Side-chain swaps in a minibinder against an archaeal cysteine methyltransferase

This site on an archaeal cysteine methyltransferase posed a mixed chemical problem. A loop of leucines and valines lay beside helices rich in lysine, so a binder had to accommodate greasy side chains, polar backbone groups and positive charge within one patch. Every structure and binding outcome described here was computed, and none was measured.

Target sequence: MNFQERVLELCKKIPCGRVTTYKEIGKALGGKGQVYRAVGRALHDNKLLVVVPCHRVVASDGGLGGYSKGVDKKIKLLKKEGVIIKNNKINLKKYLFRFKK

Starting binder, 92 residues: GESIEEKEKEDDVFELLIEFYEALQEPGQEEKARKVLNFIIARLEKMSPEEAEESILNYRYMRDYIKENSEANRELKKKLSKIIDALERKLQ

Folding the sequences together gives this model.
């Protein structure tokens, strides 16, 4: 599998009602700092936005980050899944999904 | 003023497709999956070529995802094939 495919396969594992971070995906791939930016680019290029839930990937500070269909759509989807967003931030202590090693 | 269910019917096609895919993954949600897919079908004629291009890979994936292990699943796959054919025509 190429890098984008590996990112998208990890993204499929994020349950409804939870989120993960670009950093967590990058760590699951065995990468470091520069890999985290590449994760963001791979998610931006995703063409399977329904099957691969890119809207569940957020920044390490709980900030929403980008989404191919816009931040307002990202917020709407996360709220429908039961994720509470306050001041454009998500409480990662409550919602963070971590991949198994 | 319409009911809450009618407001949910006003979700855009992208949101309906997410709902359909979630229903496919949950045991006991087959009737919901069928109903949601019918709402998508009702909106196909007004779908733009841009919307078709954005979504067609998801429909193909979902058709391949559904196992042919029941008449209900075969019916869903037939409906997805009709949707894909309609989207392909919009992209021509």
């Amino acid at each position: 599998m190429n890098f984008q495919e590996r990112v998208l396969e990890l993204c499929k594992k994020i349950p409804c009602g939870r989120v993960t971070t670009y950093k967590e995906i990058g760590k699951a791939l065995g990468g470091k700092g520069q890999v985290y930016r590449a994760v963001g680019r791979a998610l931006h290029d995703n063409k399977l936005l329904v099957v691969v839930p890119c809207h569940r990937v957020v920044a390490s500070d709980g900030g929403l980050g980008g989404y191919s269909k816009g931040v307002d759509k990202k917020i709407k989807l996360l709220k429908k899944e039961g994720v509470i967003i306050k001041n454009n931030k998500i409480n990662l202590k409550k919602y963070l999904f971590r991949f198994k090693k | 003023g319409e009911s809450i269910e009618e407001k949910e019917k006003e979700d855009d096609v992208f949101e309906l497709l997410i709902e359909f895919y979630e229903a496919l993954q949950e045991p006991g949600q087959e009737e919901k999956a069928r109903k949601v897919l019918n709402f998508i079908i009702a909106r196909l004629e007004k779908m733009s070529p841009e919307e078709a291009e954005e979504s067609i890979l998801n429909y193909r994936y979902m058709r391949d995802y559904i196992k042919e292990n029941s008449e209900a699943n075969r019916e869903l796959k037939k409906k997805l094939s009709k949707i894909i054919d309609a989207l392909e025509r919009k992209l021509q």

The binder met the target mainly through its second and fourth helices. A script chose the swaps, and each candidate was built from the running best and compared with it. Swapped residues always belong to the binder, and target residues are marked as such.

The first candidate combined Phe14→Asp and Glu54→Leu. Phe14, in helix 2, had rested against target Leu49, Val50 and Lys69, while Glu54, in helix 4, had formed a salt bridge with that lysine. Predicted binding was far weaker, and no reliable complex emerged. The loss of a nonpolar ring and of a charge pair could both have contributed.

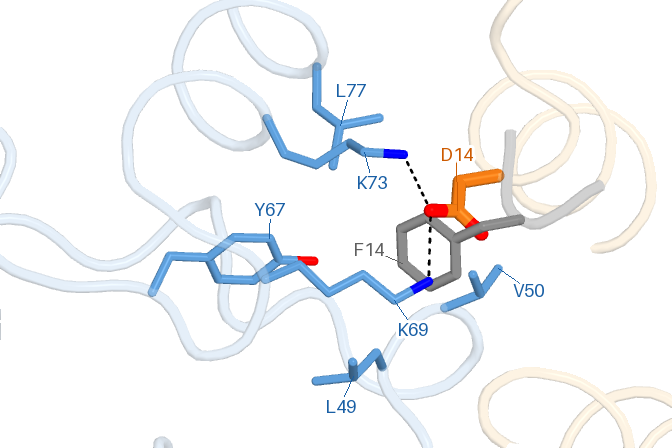
Phe14→Asp near target Leu49, Val50 and Lys69, with the old side chain in gray, the new one in orange and target residues in blue. Each close-up shows one of several predicted models, with close polar atoms joined by dashes; a bond that most other predictions lack is treated as absent in the text.

Next came Leu17→Phe, Asn58→His and Tyr61→Glu. Leu17 in helix 2 had touched target Val50, and Tyr61 in helix 4 target Val51. Asn58, also in helix 4, had lain against target Leu48 and Val50 and hydrogen-bonded to the backbone of target Val50 and Val51. This was a much poorer predicted binder, with no dependable placement. The new rings may have crowded the loop, and glutamate was probably a poor cover for valine.

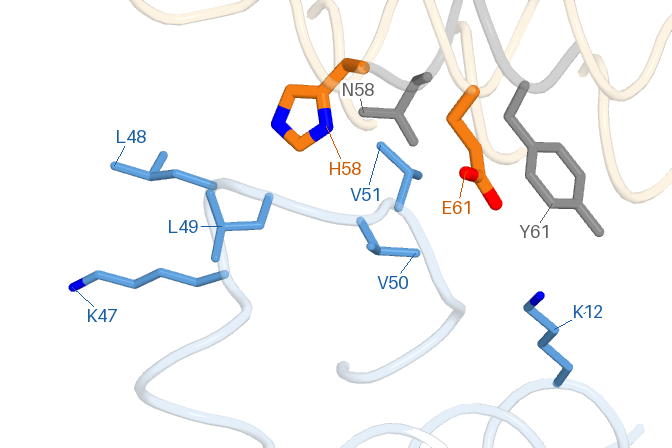
Asn58→His and Tyr61→Glu beside target Lys12, Leu48, Val50 and Val51.

The third candidate carried Glu15→Gly, Tyr21→Phe and Tyr61→Leu. From helix 2, Glu15 had formed salt bridges with target Lys73, Lys76 and Lys80, and both tyrosines had contacted target Val51. The set was predicted to be severely damaging, leaving the binding geometry uncertain. Glycine removed the charge and may have loosened the helix, although the tyrosine swaps could also have mattered.

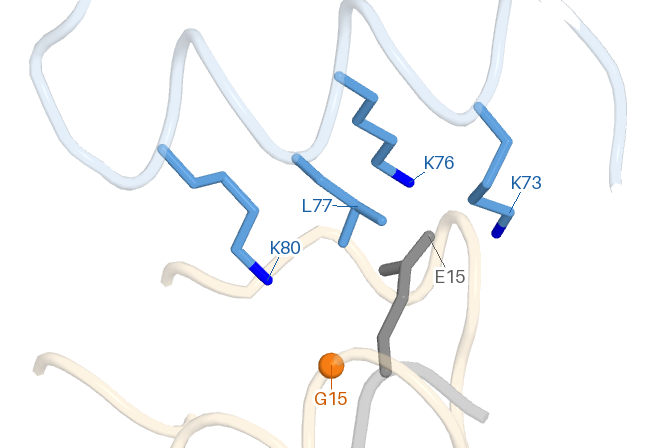
Glu15→Gly, laid onto the earlier design's pose, with target Lys73, Lys76 and Lys80.

Leu17→Ile, Asn58→Tyr and Met62→Leu altered residues that had all touched target Val50, Met62 doing so from helix 4. Predicted binding was much weaker, and the binder could not be placed with confidence. Tyrosine was plausibly too large to reproduce asparagine's close approach to the loop backbone.

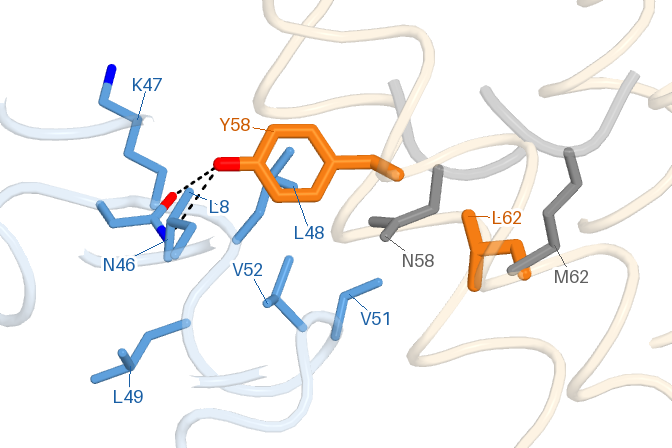
Asn58→Tyr and Met62→Leu near target Leu48, Leu49 and Val51.

The fifth candidate paired Asn58→Tyr, at the same backbone-binding position, with Asp12→Trp. Asp12, in the loop before helix 2, had made a salt bridge with target Lys73. The pair was predicted to be highly damaging and gave no trustworthy pose. Tryptophan could not supply the lost charge, so separate polar attachments may have been disrupted together.

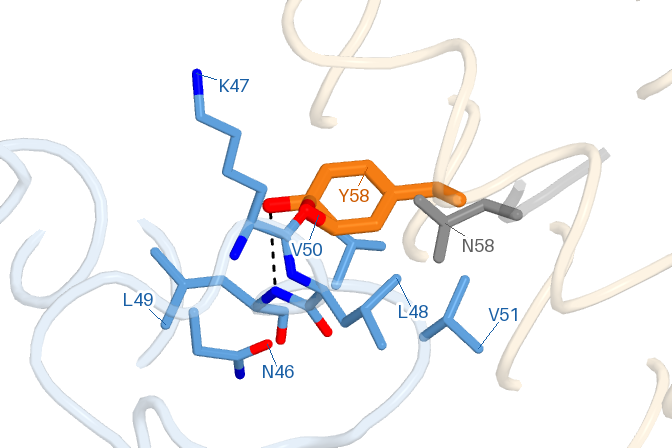
Asn58→Tyr beside target Leu48, Leu49, Val50 and Val51.

Phe14→Gln, Leu17→Ile and Asn58→Met again changed residues gathered around target Val50. The result was a far poorer predicted binder whose contacts could not be assigned. Glutamine offered less nonpolar surface than phenylalanine, and methionine lacked asparagine's amide, so the swaps probably mismatched both the greasy and the polar parts of the loop.

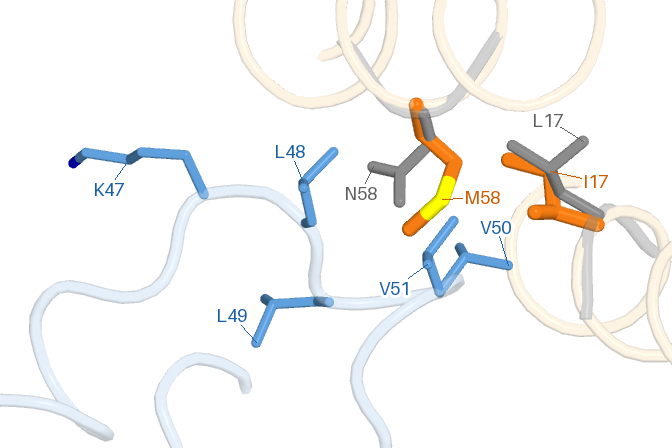
Asn58→Met and Leu17→Ile, laid onto the earlier design's pose, with target Leu48, Val50 and Val51.

The seventh candidate joined Asp11→Phe to Asn58→Asp. Asp11, a loop residue, had paired with target Lys80, while Asn58 had held the target loop's backbone. Predicted binding was stronger, and this became the running best. Asp58 kept asparagine's contacts and added a hydrogen bond to the backbone of target Leu49. Phe11 found no steady partner, but binder Phe14 gained packing against target Lys73 and Leu77, and binder Glu15 also reached that leucine. A compact carboxylate probably suited the loop's backbone NH groups, although neither swap was tested alone.

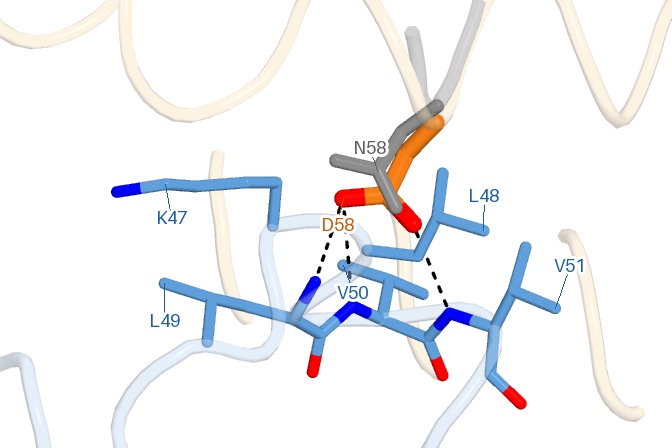
Asn58→Asp beside target Leu48, Leu49, Val50 and Val51.

Glu30→Gly in helix 3, Ile66→Leu in a loop and Lys78→Arg in helix 5 involved no residue in steady contact with the target. The combination was predicted to be damaging and was dropped. The new residues also stayed off the interface, yet binder Glu15 and Ile18 lost their packing against target Leu77. Direct contacts did not explain this shift, though glycine might have unsettled the fold.

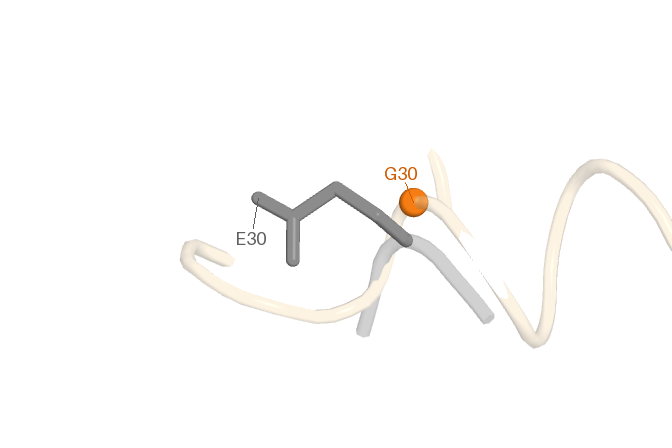
Glu30→Gly, with no target residue close enough to be drawn.

The ninth candidate reversed charges through Glu10→Arg, Glu15→Lys and Glu54→Arg. Glu10, in helix 1, had lacked a steady partner, whereas Glu15 had paired with target Lys73, Lys76 and Lys80, and Glu54 with target Lys69. Predicted binding was far weaker, with no credible docked arrangement. Repulsion from the lysine-rich surface was the likely cause.

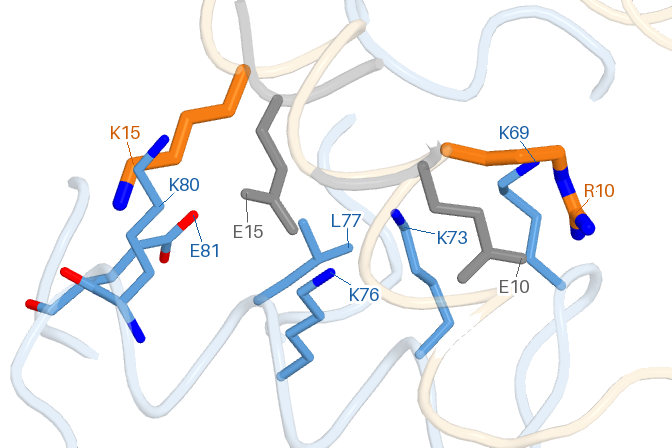
Glu15→Lys and Glu10→Arg, laid onto the earlier design's pose, with target Lys69, Lys73, Lys76 and Lys80.

Glu2→Met, Ile18→Val and Gln25→Lys followed. In helix 2, Ile18 had touched target Val50 and Leu77, while Gln25 had made no lasting contact, nor had Glu2 near the N terminus. This was a better predicted binder, and all three swaps were carried forward. Val18 retained isoleucine's partners, Met2 stayed off the interface, and Lys25 sat near the like charge of target Arg56. The packing recently gained by binder Phe14 and Glu15 was lost, so the contacts did not account for the improvement.

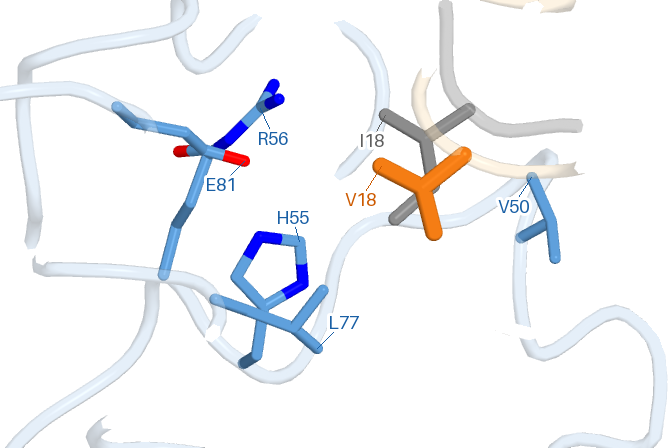
Ile18→Val with target Val50, Arg56 and Leu77.

The eleventh candidate contained Met2→Ala, Phe14→Tyr and Tyr21→Leu. Met2 had been free of steady contacts, Phe14 had lain against target Leu49, Val50 and Lys69, and Tyr21 against target Val51. These swaps were predicted to be strongly damaging. Tyr14 exchanged target Lys69 for Leu77 and hydrogen-bonded to target His55 and Glu81, Leu21 moved to target Val50, and Ala2 remained free. Binder Asp12 and Glu15 lost their salt bridges to target Lys73, suggesting that the new hydrogen bonds came with a costly shift of the interface.

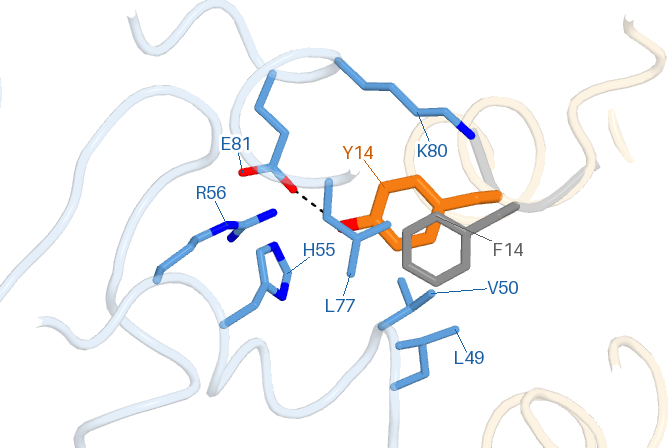
Phe14→Tyr, with the old binder laid onto the new pose, near target Val50, His55, Leu77 and Glu81.

Leu17→Ala, Glu53→Arg and Ile66→Leu were then combined. Leu17 had contacted target Val50, while Glu53 in helix 4 and Ile66 had no steady target partners. The set was predicted to be advantageous and became the running best. Ala17 still reached target Val50, and the other new residues stayed off the interface. Binder Phe14 regained target Lys73, although binder Tyr61 and Met62 lost contacts with target Leu48 and Val51, respectively. A small, helix-favoring alanine may have eased the fit. Ile66→Leu had now appeared in both a poorer and a better candidate, leaving its own effect unclear.

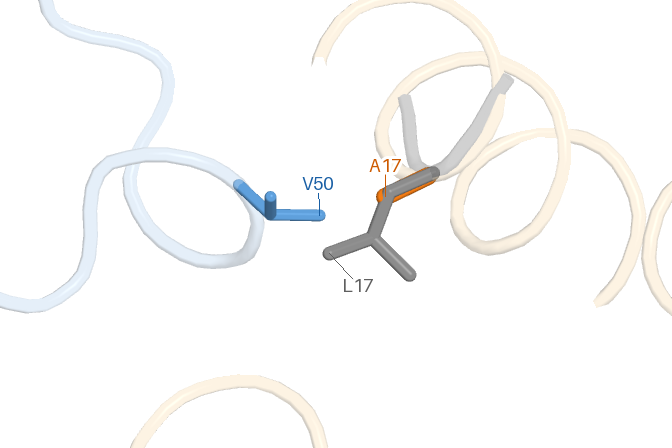
Leu17→Ala beside target Val50.

The thirteenth candidate carried Asp12→His and Tyr61→Pro. Asp12 had paired with target Lys73, and Tyr61 had covered target Val51 while hydrogen-bonding to target Lys12. Predicted binding was much weaker. His12 had no stable partner, and Pro61 only grazed target Leu48. Binder Phe14 and Glu15 lost hold of target Lys73, as binder Phe11 settled against target Lys69, Lys73 and Leu77. Proline probably distorted helix 4, compounding the loss of the ring and the salt bridge.

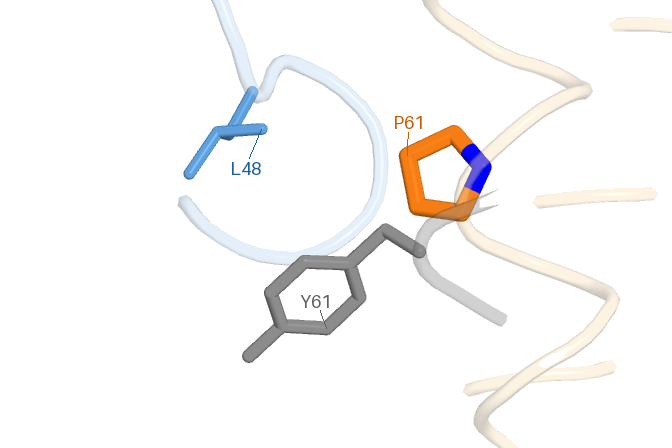
Tyr61→Pro, with the old binder laid onto the new pose, near target Leu48.

Phe14→Lys, Asp58→Trp and Met62→Leu came next. Phe14 had nestled among target Leu49, Val50, Tyr67, Lys69 and Lys73, Asp58 had bound the loop backbone, and Met62 had touched target Val50. A far poorer predicted binder resulted, without a well-defined pose. Lysine plausibly met repulsion, and tryptophan put bulk where a small hydrogen-bond acceptor had fitted.

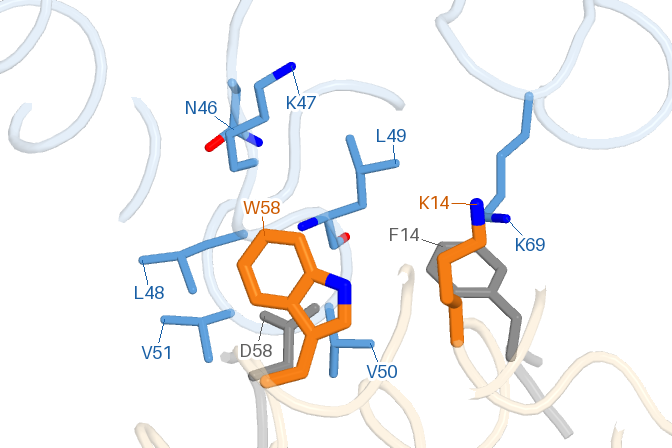
Asp58→Trp and Phe14→Lys, laid onto the earlier design's pose, with target Leu49, Val50, Val51 and Lys69.

The fifteenth candidate combined Glu15→Gly, Glu22→Arg and Asp58→Glu. Glu15 had paired with target Lys73 and Lys76, Glu22 in helix 2 with target Arg56, and Asp58 with the backbone of target Leu49, Val50 and Val51. The combination was predicted to be very damaging. Glu58 preserved those backbone bonds, but Gly15 made no steady contact and Arg22 lay against target Cys16 instead. Binder Glu10 gained a salt bridge to target Lys80, and binder Lys25 no longer sat near target Arg56. The lost charge pairs seemed the likeliest cause, though a cost from the longer acid could not be excluded.

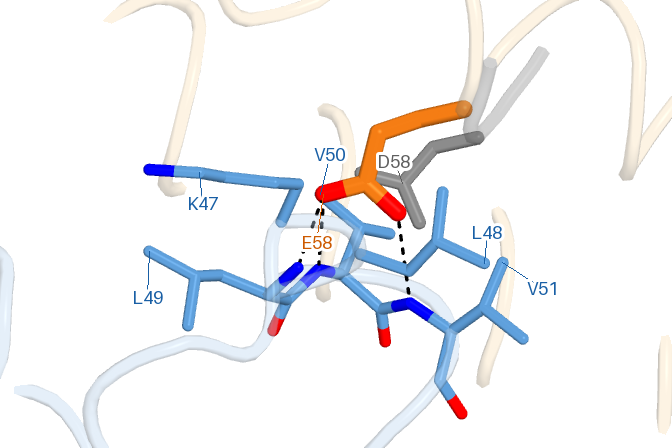
Asp58→Glu beside target Leu48, Leu49, Val50 and Val51.

Another candidate introduced Glu10→Ile, Phe14→Asn and Asp58→Tyr. Glu10 had made a backbone hydrogen bond to target Lys76, while Phe14 and Asp58 had both engaged target Leu49 and Val50. Predicted binding was far weaker, and no convincing complex was obtained. As before, a polar residue at binder position 14 and a ring at position 58 probably fitted the loop badly.

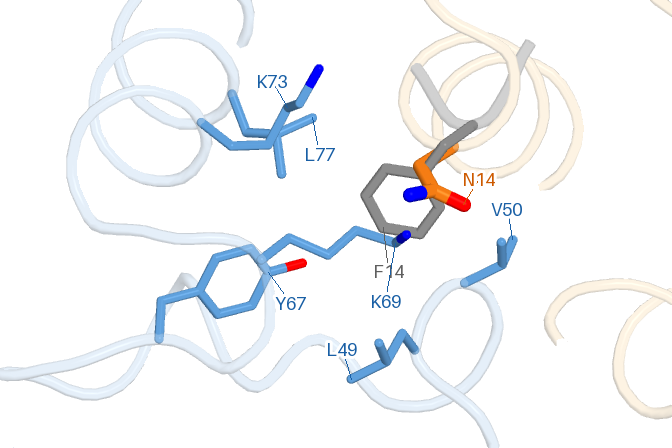
Phe14→Asn, laid onto the earlier design's pose, with target Leu49, Val50, Tyr67 and Lys69.

The best design overall was the twelfth candidate, a far better predicted binder than the start, with a confidently modelled interface. It carried Glu2→Met, Asp11→Phe, Leu17→Ala, Ile18→Val, Gln25→Lys, Glu53→Arg, Asn58→Asp and Ile66→Leu. In this complex, binder Phe11 rested against target Lys76 and Lys80.

Final binder sequence: GMSIEEKEKEFDVFELAVEFYEALKEPGQEEKARKVLNFIIARLEKMSPEEARESILDYRYMRDYLKENSEANRELKKKLSKIIDALERKLQ

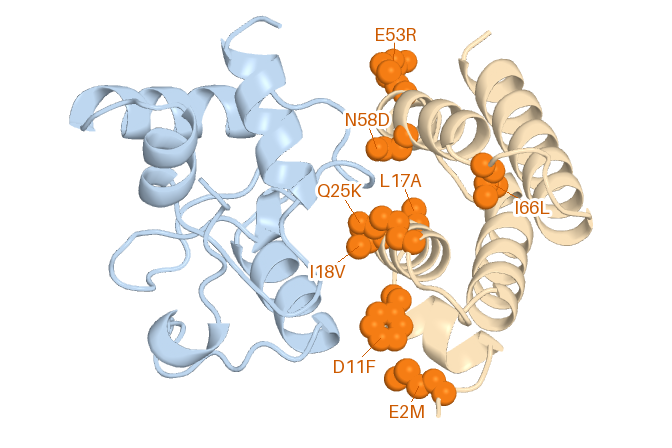
The whole final complex, with the target in pale blue, the binder in pale orange and side chains that differ from the start as orange spheres.

Because swaps always came in groups, the preferences of single positions remained inferences. The predictions favored a short hydrogen-bond acceptor at binder position 58, preferably aspartate, facing the backbone of target Leu49 to Val51. Around that loop they favored nonpolar cover from the binder: phenylalanine at 14, aliphatic residues as small as alanine at 17 and valine at 18, tyrosines at 21 and 61, and methionine at 62. They also favored acids at binder positions 12, 15, 22 and 54 to meet target Lys73, Lys76, Arg56 and Lys69. They disfavored designs with longer or bulkier residues at 58, polar groups at 14, glycine or proline in the contacting helices, or neutral or positive side chains in place of those acids.